# Substitutions in a minibinder against a DUF2059 protein

The target is a DUF2059 domain-containing protein, possibly a single domain of it. Its site is mostly helical, with hydrophobic Ile55, Val59, Ile63, Phe66, Tyr76 and Leu80 alongside charged Lys51, Arg62 and, in a loop, Asp68.

Target sequence: MKTTACALAALGLLFATPALATTADAVAAERMALCARSVELAGLQEDMEDKITAIVNQVAERITPFADSEDSIEAYKTALKLSLDSGKAVVVQRVIETCATTFTTEELNGINAFYVSPAGKAWLEKGRKIMGPAMESAIAEVQPQIEAEMQARFCAAIGGCAAPETEQRIPGKKT

Starting binder, 63 residues: SSPAERFLTELAILLFIKFTPQRRLRKRREAGIGSPENPETRRDREELEAVIQAIKDLYDYYF

The two are predicted to dock like this:
Amino acid sequence: MKTTACALAALGLLFATPALATTADAVAAERMALCARSVELAGLQEDMEDKITAIVNQVAERITPFADSEDSIEAYKTALKLSLDSGKAVVVQRVIETCATTFTTEELNGINAFYVSPAGKAWLEKGRKIMGPAMESAIAEVQPQIEAEMQARFCAAIGGCAAPETEQRIPGKKT
Amino acid sequence: SSPAERFLTELAILLFIKFTPQRRLRKRREAGIGSPENPETRRDREELEAVIQAIKDLYDYYF
Repeated sequence: MKTTACALAALGLLFATPALATTADAVAAERMALCARSVELAGLQEDMEDKITAIVNQVAERITPFADSEDSIEAYKTALKLSLDSGKAVVVQRVIETCATTFTTEELNGINAFYVSPAGKAWLEKGRKIMGPAMESAIAEVQPQIEAEMQARFCAAIGGCAAPETEQRIPGKKT
Repeated sequence: SSPAERFLTELAILLFIKFTPQRRLRKRREAGIGSPENPETRRDREELEAVIQAIKDLYDYYF
């Protein structure tokens, strides 16, 4: 089997000069550490754990009519919880990595200083407990209106959505 | 709930539903009665195919 020169060249690139690699590694490590702190201060893991619990409970309820036994439901809940927890760890790491390539050190220092300030603590706590749920509730309240409006506008654009049994246009009707 | 939460919830439900016909097909095969001409084997295969299609449709809806 041929060993390609490309494979050896790729290995050679892993041995960049120590001084340059050390400087880039230190800056990247600092941003990674600042982002890990930002994620901790923002409560991302707690928020994700709450979502995981909601998913597990919702699935358990909805699979019950299909289950052979209560033991199978509990086994599936356990497998789902453990799998989602494993996925949470990967997602958290990816958020930290994206944060570290998105923000400068100066921006992260400012963000973290805000998060530990009295205003930042209030924002993080109230944002999670009040503002987020309020937005979700407001969206749920308007969703039927949006769906009805979309249907009405689309039906008007295509000349109607008359029932299959009858199709009538009411010509010249005025209010 | 977010689109990601809705997707994961629906996917987990469909994966559970998929398990039942998969298990029945495996048990019949192990017992030597898994012929495609067996009506119960055909029903389980059709159910499995329908659930697999529902999973594909779920992916297409969100991605």

All structures and binding outcomes here are computed, and none has been tested experimentally. Each candidate makes substitutions in the incumbent, the best binder so far, and is compared with it.

## Candidate 1

What does arginine in place of Glu10 do?

Prediction: It binds far more weakly. Glu10, in the binder's first helix, forms a salt bridge with target Arg62. Arginine probably turns attraction into repulsion, and no reliable binding pose emerges.

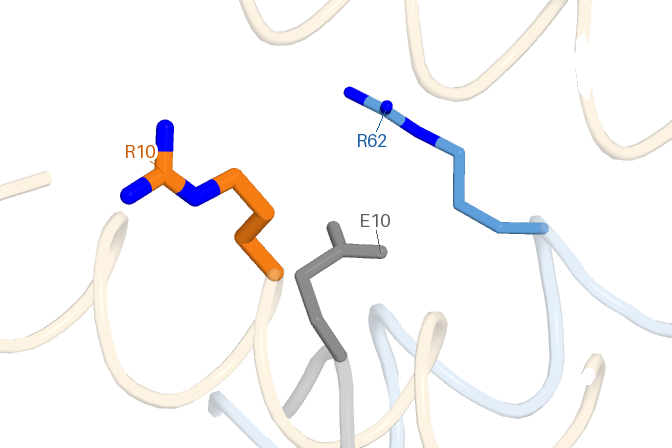
Arginine in place of Glu10 near target Arg62, with the old side chain gray, the new orange and target residues blue. Here and below, any dashes link polar atoms that lie close in one sampled model; only those that persist from model to model count as bonds in the text.

## Candidate 2

What follows from glutamine in place of Glu5, isoleucine in place of Phe16 and lysine in place of Arg23?

Prediction: Binding is much worse, with no dependable pose. In the incumbent, Glu5 rests against target Lys51, Phe16 nestles among target Ile63, Phe66, Ala67 and Tyr76, and Arg23 pairs with target Asp68. Any of these disturbances could be responsible.

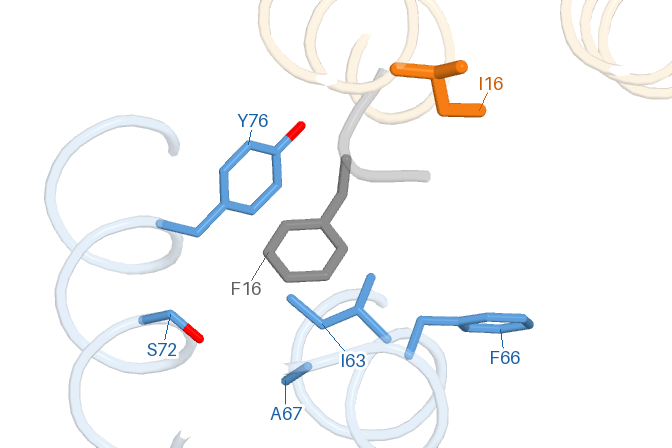
Isoleucine in place of Phe16, overlaid on the incumbent's pose, with target Ile63, Phe66 and Tyr76.

## Candidate 3

How does alanine in place of Glu49 fare?

Prediction: Binding is about the same. Neither side chain at this second-helix position steadily touches the target, and the incumbent stays.

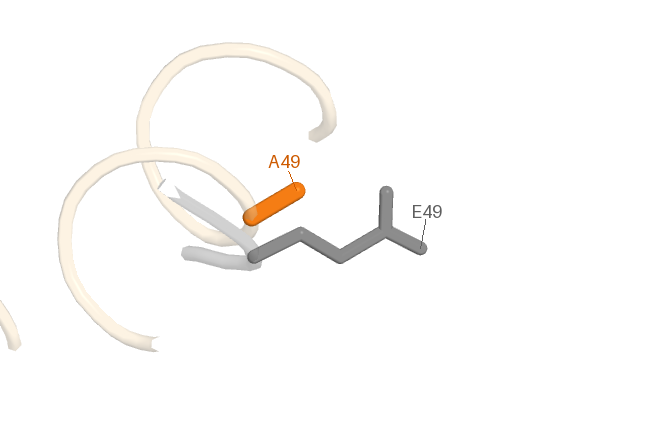
Alanine in place of Glu49, with no target residue nearby.

## Candidate 4

What about arginine in place of Glu10, leucine in place of Phe16 and threonine in place of Ile17?

Prediction: The candidate binds far worse, and its placement is uncertain. Phe16 and Ile17 both normally meet target Phe66, but the Glu10 charge reversal is so damaging alone that their substitutions cannot be judged.

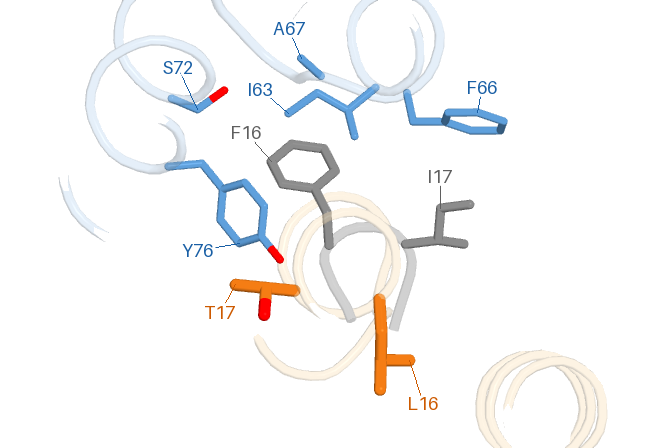
Leucine in place of Phe16 and threonine in place of Ile17, overlaid on the incumbent's pose, near target Phe66 and Tyr76.

## Candidate 5

What happens with glutamine in place of Phe16?

Prediction: Binding weakens greatly, and no convincing pose remains. A flexible polar amide probably substitutes poorly for a ring among target Ile63, Phe66 and Tyr76.

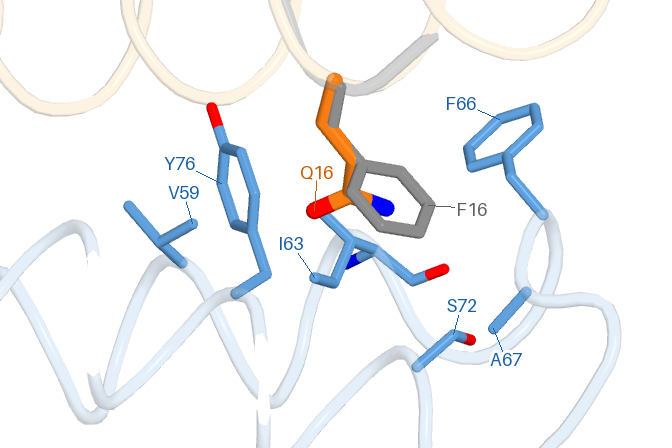
Glutamine in place of Phe16, overlaid on the incumbent's pose, with target Ile63, Phe66 and Tyr76.

## Candidate 6

Does lysine in place of Arg45 matter?

Prediction: Binding is essentially unchanged. This second-helix position keeps its positive charge and has no lasting target contact either way, so the incumbent stays.

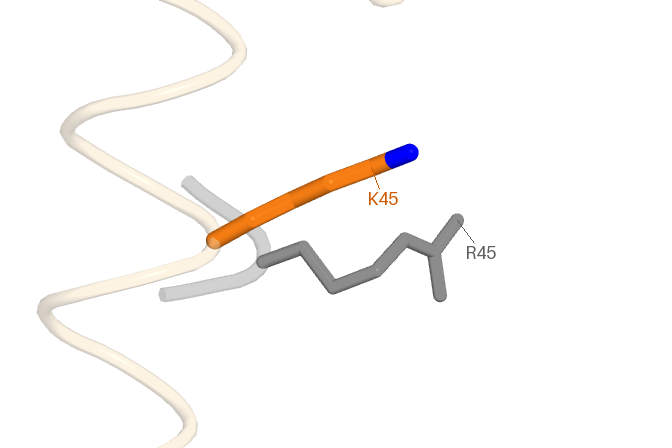
Lysine in place of Arg45, with no target residue nearby.

## Candidate 7

What does lysine in place of Glu5 do?

Prediction: It binds much more weakly and cannot be placed reliably. Glu5 lies against target Lys51, so a positive charge here is probably repelled.

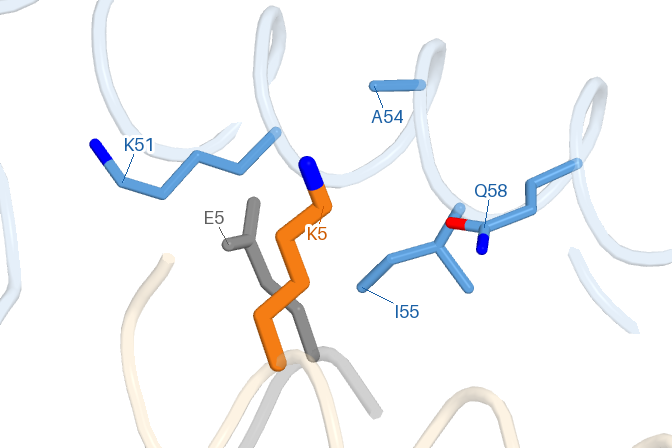
Lysine in place of Glu5 near target Lys51, Ile55 and Gln58.

## Candidate 8

How do glycine in place of Ala12, valine in place of Ile33 and aspartate in place of Glu47 fare?

Prediction: Together they bind far worse, without a trustworthy pose. Ala12 touches target Val59 and Leu80, and its backbone hydrogen-bonds to target Tyr76. Loop residue Ile33 and second-helix Glu47 lack steady contacts. Glycine, which removes a methyl group and loosens helices, is the likeliest cause but is not tested alone.

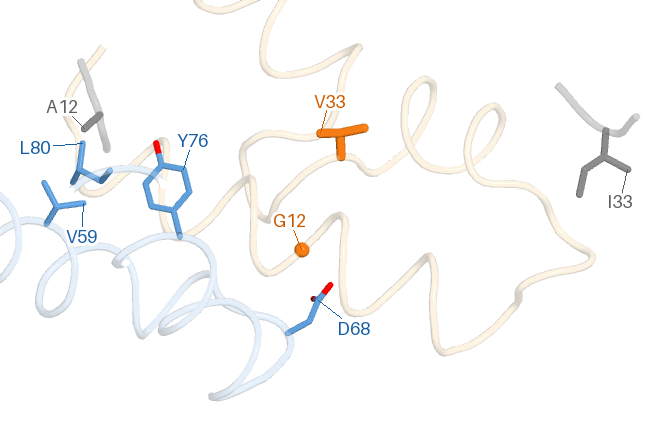
Glycine in place of Ala12 and valine in place of Ile33, overlaid on the incumbent's pose, with target Val59, Asp68, Tyr76 and Leu80.

## Candidate 9

What happens with leucine in place of Pro21?

Prediction: It binds more tightly and becomes the incumbent. Neither residue steadily touches the target, so contacts do not explain the gain. Leucine may stabilize the first helix by restoring the backbone hydrogen-bond donor that proline lacks.

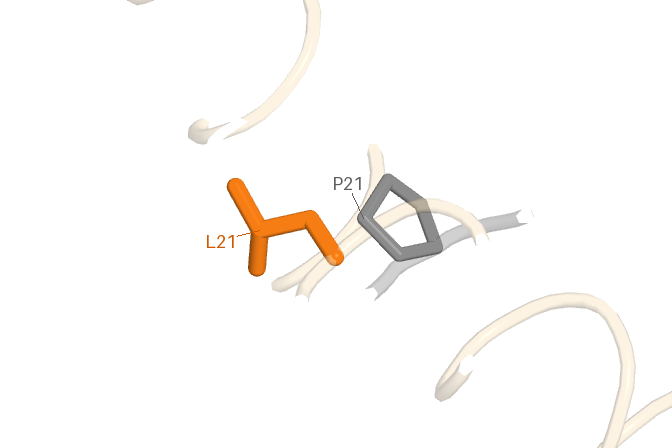
Leucine in place of Pro21, with no target residue nearby.

## Candidate 10

How does methionine in place of Phe16 fare?

Prediction: Binding is much weaker. Methionine keeps target Ile63 and Tyr76 and reaches Val59 and Leu80, but leaves Phe66 and Ala67. Binder Ala12 loses its hydrogen bond to target Tyr76, while binder Thr20 gains one and Glu5 forms a salt bridge with target Lys51. Hydrophobicity without a ring seems insufficient.

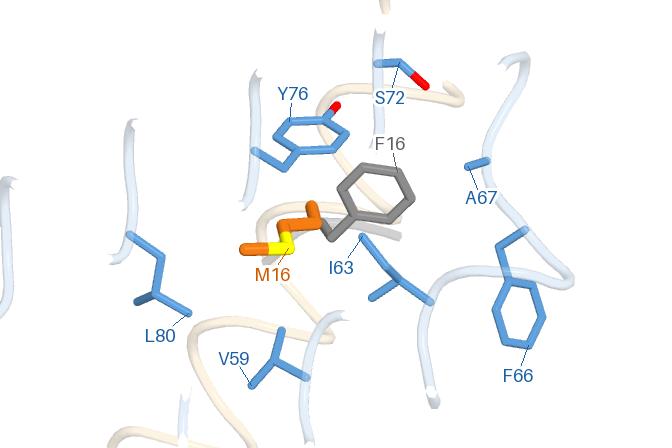
Methionine in place of Phe16 among target Val59, Ile63, Phe66, Tyr76 and Leu80.

## Candidate 11

What follows from threonine in place of Ile13, leucine in place of Asp44 and alanine in place of Glu49?

Prediction: This candidate binds better, and all three substitutions enter the incumbent. Ile13 touches target Val59, Arg62 and Ile63, whereas threonine keeps only Arg62. Binder Thr20, Leu21 and Arg24 now lean on target Phe66, perhaps because the helix settles differently. Second-helix positions 44 and 49 still lack steady contacts, and no single substitution can be credited.

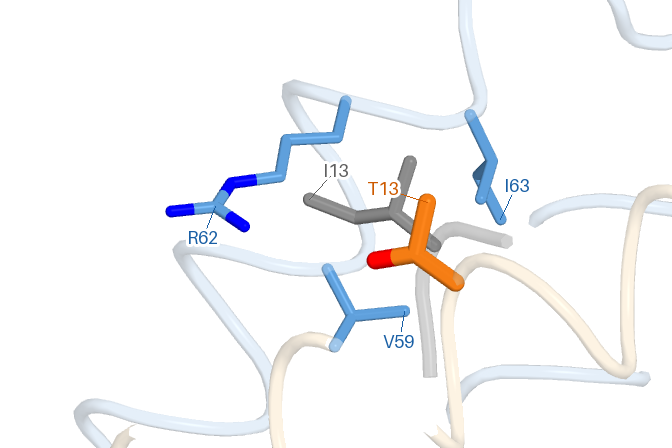
Threonine in place of Ile13 beside target Val59, Arg62 and Ile63.

## Candidate 12

What about phenylalanine in place of Pro3, serine in place of Thr20 and aspartate in place of Pro36?

Prediction: It binds worse. Ser20 only grazes target Phe66, and binder Leu21 and Arg24 lose their hold on it, although Glu5 gains a hydrogen bond to target Gln58. Positions 3 and 36 make no steady contact. Threonine's lost methyl group may matter, but is not isolated.

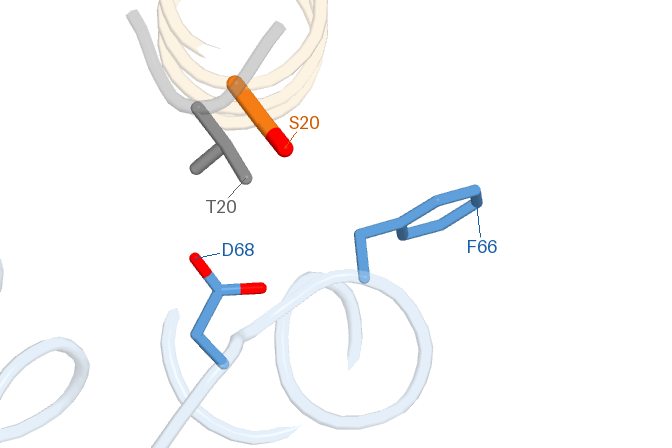
Serine in place of Thr20 near target Phe66 and Asp68.

## Candidate 13

How do serine in place of Thr9, isoleucine in place of Leu15 and leucine in place of Arg24 fare?

Prediction: Binding is far weaker. Position 9 trades packing against target Arg62 for hydrogen bonds to it and Gln58, while position 15 still just brushes target Tyr76. Leu24 loses arginine's salt bridge to target Asp68, along with its packing and backbone hydrogen bond at target Phe66. Binder Thr20 and Leu21 also leave Phe66. Losing Arg24 is a plausible but unproven cause.

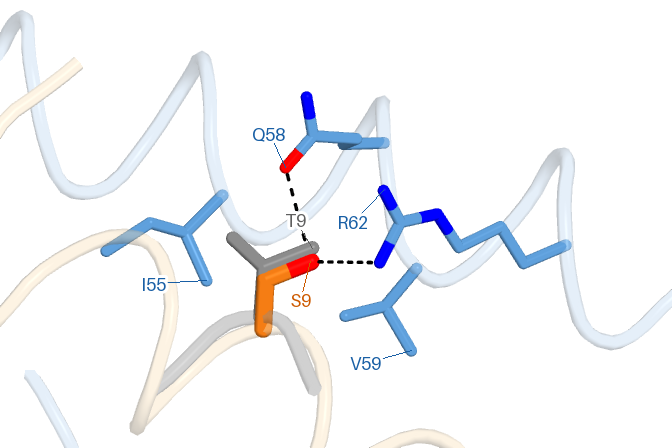
Serine in place of Thr9 near target Gln58 and Arg62.

## Candidate 14

What follows from methionine in place of Ala12, leucine in place of Phe16 and lysine in place of Arg23?

Prediction: The candidate binds much worse and has no well-defined pose. Methionine may crowd target Val59 and Leu80, leucine removes the ring beside target Phe66, and lysine may pair less well with target Asp68. These effects cannot be separated.

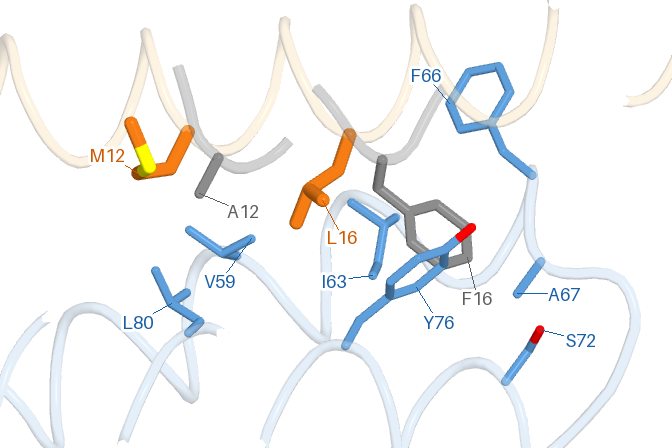
Leucine in place of Phe16 and methionine in place of Ala12, with target Val59, Phe66, Tyr76 and Leu80.

## Candidate 15

What does tryptophan in place of Thr20 do?

Prediction: It binds far more weakly. Tryptophan still touches target Phe66 and adds hydrogen bonds to its backbone and to target Asp68. However, binder Leu21 and Arg24 lose Phe66, suggesting that the bulky ring displaces them.

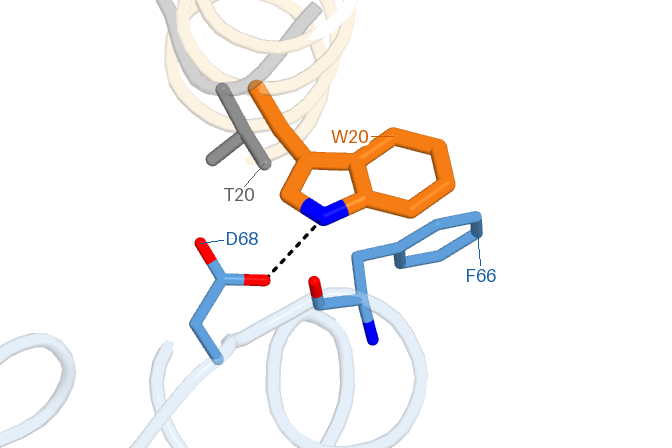
Tryptophan in place of Thr20 near target Phe66 and Asp68.

## Candidate 16

What happens with tryptophan in place of Glu5?

Prediction: Binding is worse. Tryptophan keeps target Lys51 and Ile55 and adds Met48 and Ile52, but binder Leu8 loses target Ile55. The extra surface apparently fails to offset that loss and the missing negative charge.

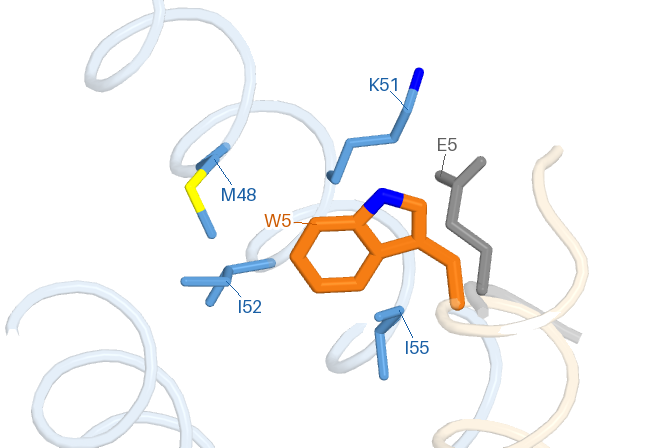
Tryptophan in place of Glu5 among target Met48, Lys51, Ile52 and Ile55.

## Candidate 17

How do arginine in place of Ser1, isoleucine in place of Thr9 and histidine in place of Phe16 fare?

Prediction: They bind more weakly. Position 1 exchanges a faint touch on target Glu136 for a hydrogen bond to target Gln58. Ile9 reaches beyond target Arg62 to Ile55, Gln58 and Val59, and His16 keeps phenylalanine's partners. Contacts do not explain the decline, though burying a more polar ring may contribute.

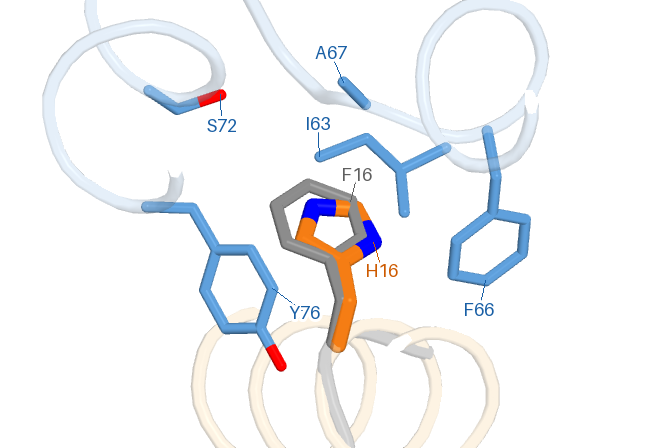
Histidine in place of Phe16 among target Ile63, Phe66, Ala67 and Tyr76.

## What this target wants from a binder

The best design is candidate 11, carrying Thr13, Leu21, Leu44 and Ala49. It is predicted to bind far better than the start, with a confidently modelled interface.

Final sequence: SSPAERFLTELATLLFIKFTLQRRLRKRREAGIGSPENPETRRLREELAAVIQAIKDLYDYYF

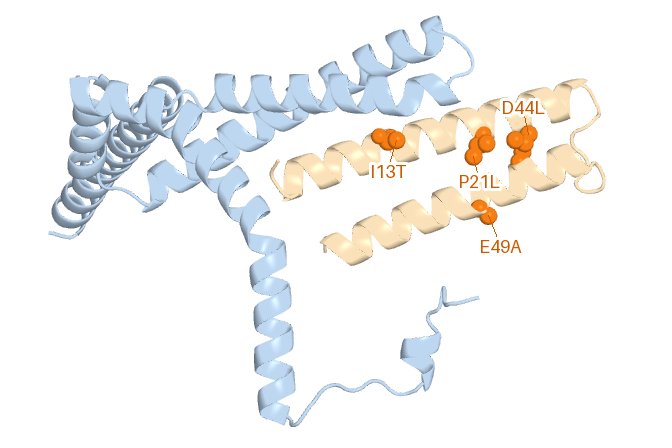
The final complex, with the target pale blue, the binder pale orange and side chains that differ from the start as orange spheres.

The predictions favor an interface carried by the binder's first helix. At its center, they favor phenylalanine at position 16, among target Ile63, Phe66, Ala67 and Tyr76. They also favor glutamates at positions 5 and 10, facing target Lys51 and Arg62, and modest threonine at 20, which leaves room for Leu21 and Arg24 around target Phe66.

Small Ala12, beside target Val59 and Leu80, and Arg23 and Arg24, paired with target Asp68, look worth keeping, although they are only varied in combinations. Second-helix positions 45 and 49 tolerate the substitutions tried.

The predictions disfavor positive charge at 5 or 10, glutamine or methionine at 16, proline at 21, and tryptophan at 5 or 20, whose added contacts come at a neighbor's expense.